# Nanobody changes against a Corchorus TF-B3 domain-containing protein

Target, a TF-B3 domain-containing protein from Corchorus: MKLFEKVLTQTDIEKRLAVPTASLPQLGFGNGHANHYVDLVVKDSTERVWSFRCSTRLTGNHPKPYLSSGWLEFVQTKGLAINDVLHLYKEEDEASGAQFRIKVQRNISLFGQPIWADL

Starting nanobody, numbered sequentially along the chain: QVQLVESGGGLVQAGGSLRLSCAASGSISGIVIRGWYRQAPGKQRELVAAIFIGGKTYYADSVKGRFTISRDNAKNTVYLQMNSLKPGDTAVYYCNLLKINGRKETHYWGQGTQVTVSS

Computed backbone of the complex, before any changes:
């Protein structure tokens, strides 16, 4: 099940991934506990496991959730850039051991044919 | 940076088979697509087959059903199994890698291996 899809921005690449607030319940926020953060176990298309911390900022009157711990390492390892498209899914493979699955795609032209390549 | 060593070319009669290999070494992080291109005399270089980091494959229409791309990630090697060869398959075959780091997209090429299919 897809939780969200996002086109990556400059801030996402350089600082932190802003997360849509609508996805918070499926990430574990608001499950009867007032947490400042949840830790996510996420598997990518190469079966590598990543750990991210999803936090809310304490400034202002509205929570603004983001991924912080682990995120910039993921960006650097995958070579992500502005306009790459991130997809987050709930893991459907019960044997996986991960809670979520992540995919990032870039539109690449191979001899005139546009192809969405997994990163 | 990245060095590619191709092998497996040669002379074969029509209907025969060959298996090309391409071993990669050096700075191999960030490789998202590996593939084979070919160039016949007087023609443009064309994509023959590609394999994406997640395992998805692509084939040119002219080789579908006859050629198979595969990989051995432990050896950083990609293969092209070429069956039912035709004289029209005669070309220099090049291994190619696409490496991505941020906005930088870099293609690395092998030196090429000659495949000659006689009638």

All structures and binding outcomes here are computed predictions, not experimental measurements.

## CDR1 and CDR2 near the target's C-terminus

I53R on the target: a predicted wash. In CDR2, I53 rests against target T46 and D118. Arginine keeps T46 and hydrogen-bonds to the backbone of target L119, but brings its positive charge near target K78. Binder E105 also loses its salt bridge to target R106. Gains and costs may cancel, and the starting design remains the reference.

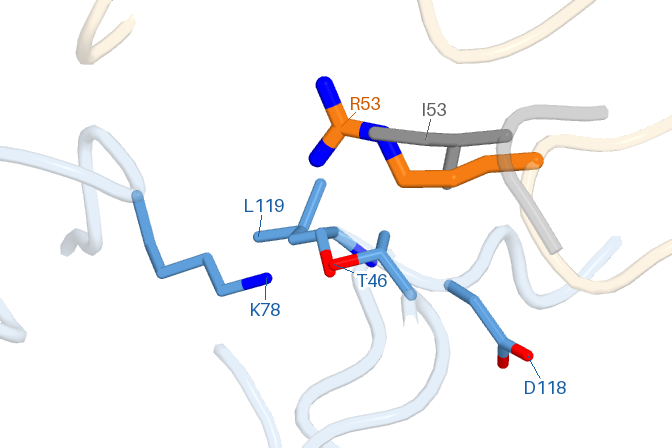
I53R near target T46, K78, D118 and L119, with the old side chain gray, the new one orange and target residues blue. These views use one predicted model apiece and draw its polar contacts as dashes; only those that persist from model to model count as bonds in the text.

The predicted binding outcome for I53L, compared with the reference, is a wash. Leucine keeps target D118 and trades T46 for L119. The two aliphatic shapes seem to serve equally well, and I53 stays.

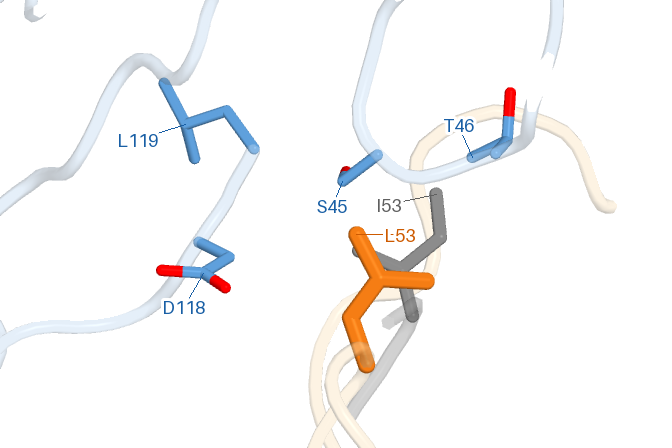
I53L near target S45, T46, D118 and L119.

V32L with G54P in the binder is expected to lower affinity. In the reference, V32 of CDR1 lies against target L119, and G54 of CDR2 grazes target S45. The mutant has no reliable placement on the target, so its contacts cannot be read or the loss assigned to either change. Both are dropped.

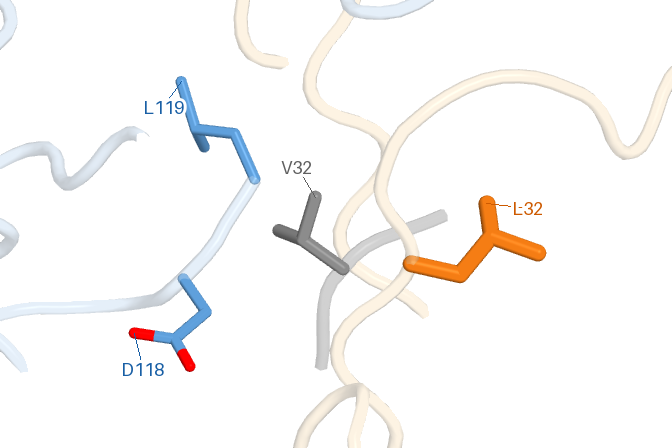
V32L near target D118 and L119, with the mutant laid onto the earlier design's pose.

Y58M is expected to improve binding. In CDR2, Y58 only brushes target Q113, and methionine brushes both Q113 and I115. A flexible nonpolar chain may suit the neighboring isoleucine, though such faint contacts explain little. This mutant becomes the reference.

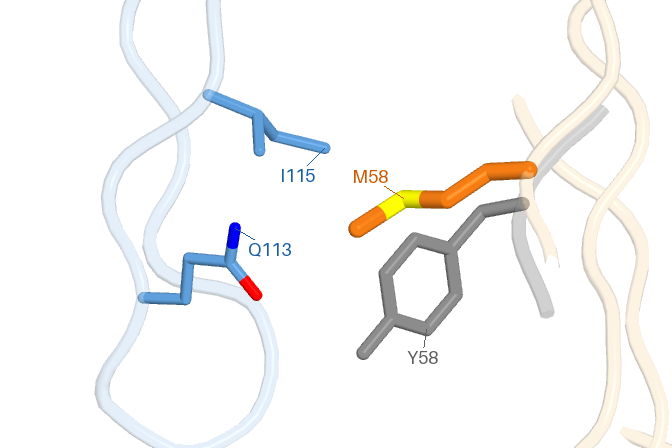
Y58M near target Q113 and I115.

## CDR3 and CDR2 along the target's strands

L98R with R103Q on the target: a predicted wash. Both sit in CDR3. Like leucine, R98 leans on target I108, and it adds a hydrogen bond to the backbone of target S109. Q103 keeps faint contact with target A81 and I82 but no longer reaches Q10 or R106. Elsewhere, the binder's E105 salt bridge disappears while its L47 gains target L110 and F111. Neither change is kept.

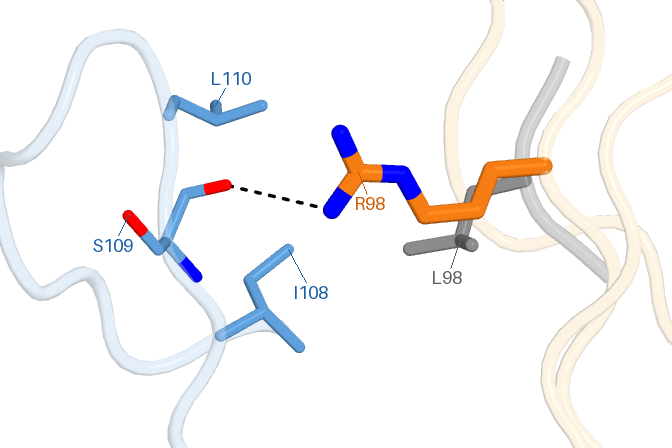
L98R near target I108, S109 and L110.

For L98I, the computed outcome against the reference is a loss. Isoleucine gives up target I108 and only skims L110. Branching next to the backbone may deny it the reach of leucine or arginine. The E105 salt bridge goes too, but it also went in the preceding mutant without a net penalty. L98 stays.

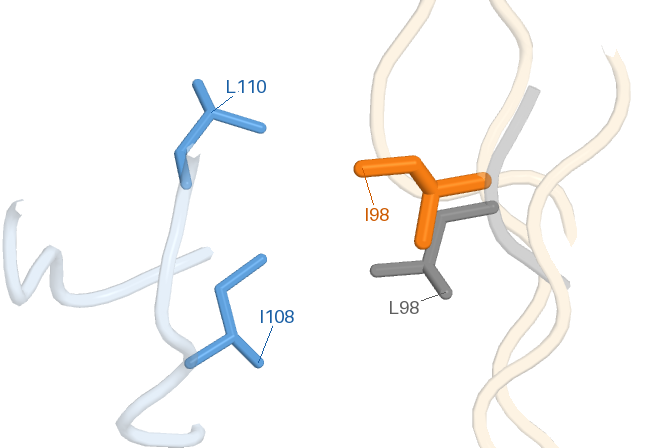
L98I near target I108 and L110.

G54D in the binder is expected to raise affinity. Where glycine hardly met target S45, aspartate sits against target D118, despite their shared negative charge. Binder I33 gains target I108 and binder I53 gains L119, while binder I100 leaves R106. The added packing plausibly outweighs the repulsion. The reference now carries M58 and D54.

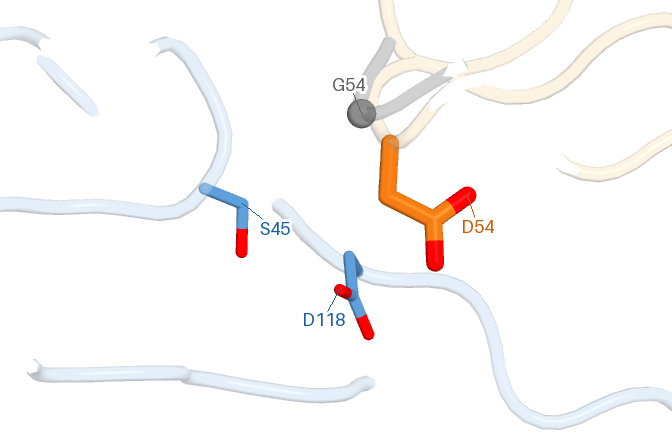
G54D near target S45 and D118.

G102P is expected to weaken binding. The backbone of G102, in CDR3, hydrogen-bonds to the backbone of target G79 and to target R106. Proline touches G79 but makes neither bond, and binder L98 slips off target I108. Proline lacks an amide hydrogen and restricts the loop's shape, which likely explains the loss. G102 stays.

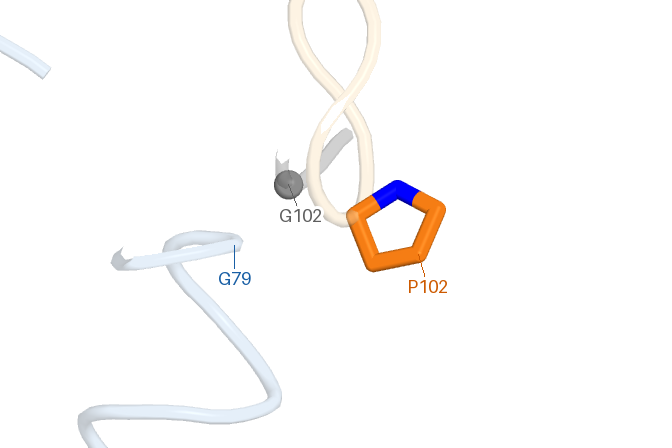
G102P near target G79, with the old binder laid onto the new pose.

I53R on the target, now alongside D54 and M58: a predicted impairment. I53 at this point covers target T46, D118 and L119. Arginine holds only L119, with a hydrogen bond to its backbone, and again approaches the like-charged target K78. The same change was neutral earlier, so its cost seems to depend on the surroundings, perhaps because there is now more packing to lose. It is dropped.

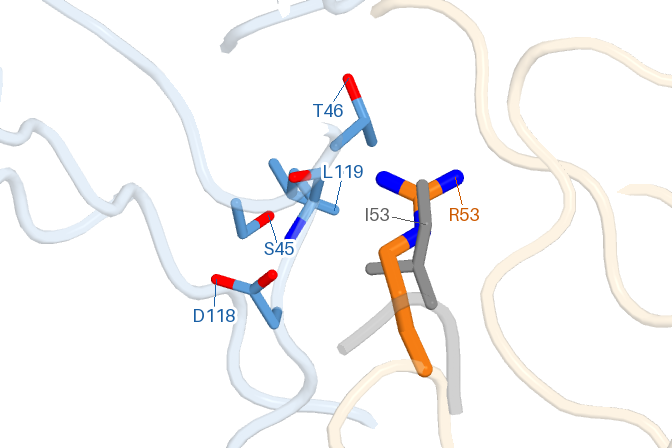
I53R near target S45, T46, D118 and L119.

The modelled outcome for L98V with R103H, relative to the reference, is a large loss. V98 leaves target I108 and just grazes L110, as isoleucine did. H103 settles on target A81 in place of arginine's scattered light contacts, and the binder's E105 salt bridge is lost. The result fits a poor tolerance for beta-branching at 98, but histidine's share is unknown. Neither change is kept.

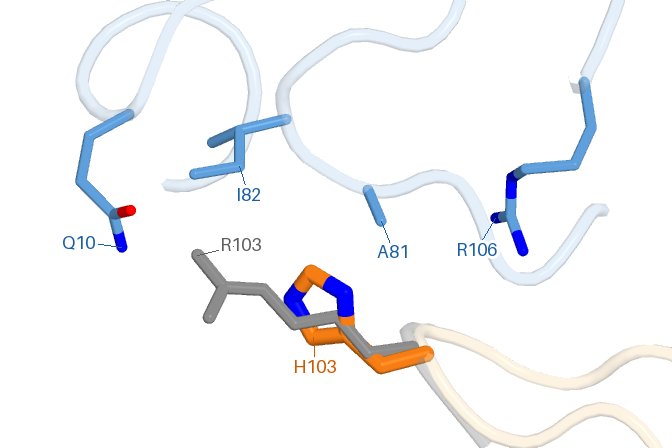
R103H near target Q10, A81, I82 and R106.

D54Y in the binder is expected to lower affinity. Tyrosine removes the charge conflict with target D118 and lies against both S45 and D118. However, neighboring binder I53 loses its hold on target T46, D118 and L119, which suggests that the ring crowds it out. D54 stays.

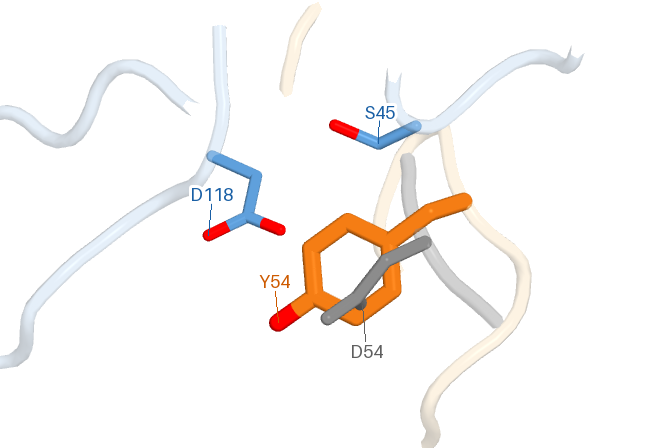
D54Y near target S45 and D118.

D54S is expected to leave binding as is. Serine contacts target S45 and D118 and replaces the repulsion with a hydrogen bond to D118, although binder I53 loses that residue. Since serine matches aspartate, small size probably matters more here than charge. The reference keeps D54.

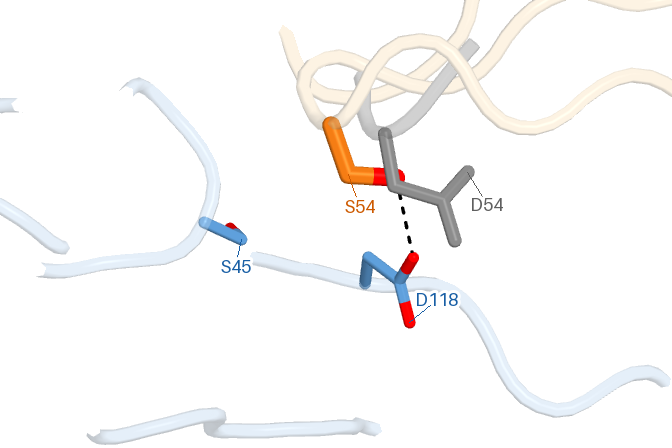
D54S near target S45 and D118.

## CDR3 beside the target's helix

N101Y on the target: a predicted improvement. N101 makes only glancing contact with target G79. Tyrosine spreads over target Q76, K78 and G79, where a helix runs into a loop, and hydrogen-bonds to the Q76 backbone. A broad ring with a hydroxyl tip seems well suited to this polar surface, enough to offset binder V32 leaving target L119 and binder I33 and L98 leaving I108. Y101 joins the reference.

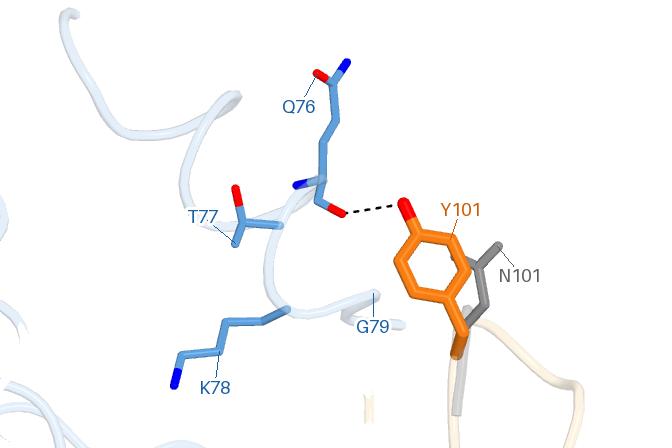
N101Y near target Q76, T77, K78 and G79.

Compared with the reference, the predicted outcome for G102L is a wash. Leucine preserves both backbone hydrogen bonds, to target G79 and R106, and adds packing against G79. Taken with the proline mutant, this suggests that the backbone does the work at 102. Glycine stays.

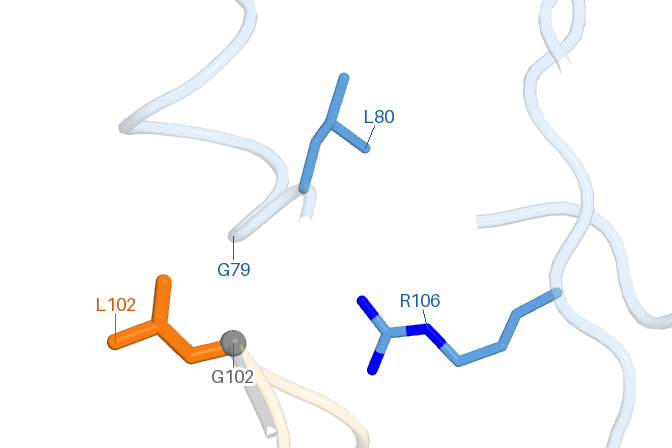
G102L near target G79, L80 and R106.

K104D in the binder is expected to leave affinity intact. Neither residue holds a lasting contact with the target, which likely explains why reversing this CDR3 charge matters so little. K104 stays.

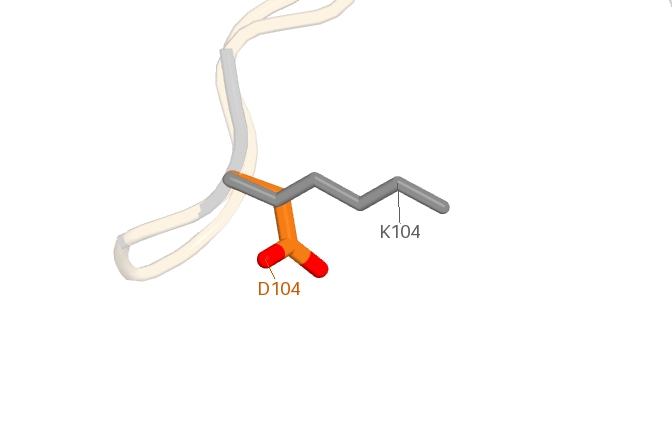
K104D, with no target residue close enough to be drawn.

## CDR1 and CDR2 from target L110 to L119

I53Y is expected to weaken binding greatly. Isoleucine's packing around target D118 and L119 gives way to faint contacts with S45, T46 and D118. Binder F52 also loses target A117, and binder D54 loses D118. The rigid ring probably fits poorly and unsettles its CDR2 neighbors. I53 stays.

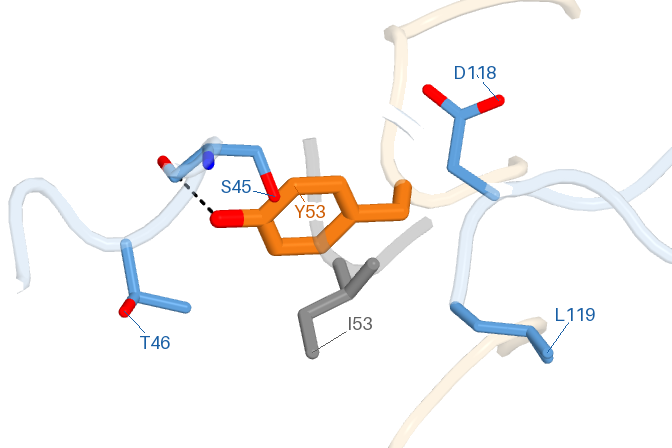
I53Y near target S45, T46, D118 and L119.

I33V with F52L on the target: a predicted improvement. In CDR1, V33 keeps isoleucine's contact with target L110. In CDR2, L52 keeps target I115 but gives up A117. Binder M58 now reaches target L110 and F111, and framework L47 replaces Y37 against F111, while binder D54 no longer packs against target D118. The smaller side chains may let this hydrophobic patch settle closer, though neither change is tested alone. Both enter the reference.

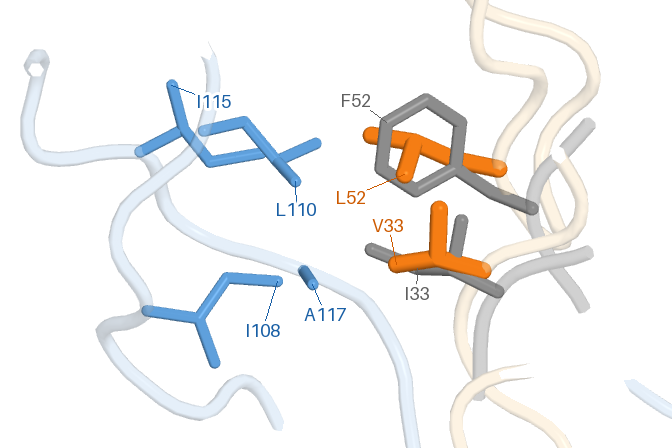
I33V and F52L near target I108, L110, I115 and A117.

The computed outcome for S29G with I53R, set against the reference, is a wash. Position 29, in CDR1, has no stable target contact as either serine or glycine. R53 retains isoleucine's contacts with target D118 and L119, and once more sits near the positive target K78. Neither change is kept.

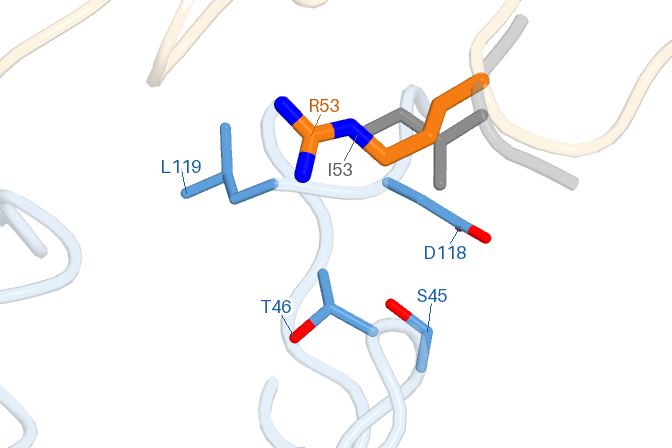
I53R near target S45, T46, D118 and L119.

## The whole interface

The best design carries I33V, F52L, G54D, Y58M and N101Y. It is predicted to bind far better than the starting nanobody, and its interface is modelled with confidence.

Final nanobody: QVQLVESGGGLVQAGGSLRLSCAASGSISGIVVRGWYRQAPGKQRELVAAILIDGKTMYADSVKGRFTISRDNAKNTVYLQMNSLKPGDTAVYYCNLLKIYGRKETHYWGQGTQVTVSS

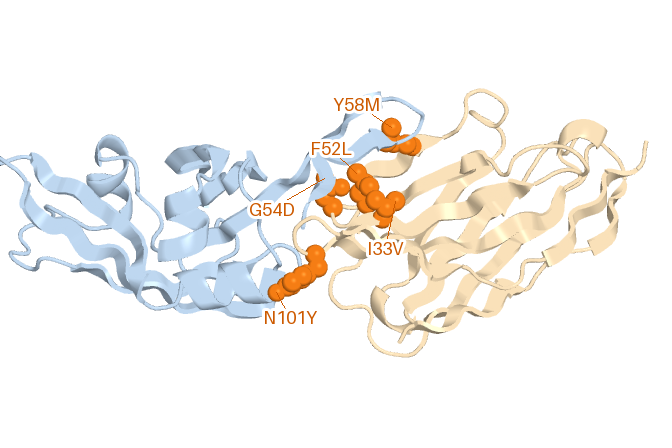
The final complex, with the target pale blue, the binder pale orange and the side chains that differ from the start as orange spheres.

The predictions favor a binder that covers the target's hydrophobic L110, F111 and I115 with modest nonpolar side chains, supplied here by V33, L47, L52, M58 and A60. At the target's C-terminus, binder V32 meets L119, and binder 53 does well as isoleucine or leucine against D118 and L119. Binder 54 favors a small polar residue, aspartate or serine.

At the end of the target's helix, the predictions favor tyrosine at binder 101 across Q76, K78 and G79. Binder 102 should keep its backbone hydrogen bonds to target G79 and R106, as glycine and leucine both do.

They disfavor tyrosine at binder 53 or 54, proline at 102, and isoleucine, or probably valine, at 98. The V32L and G54P pair is also best avoided, and arginine at 53, close to target K78, brings no predicted gain in any setting tried.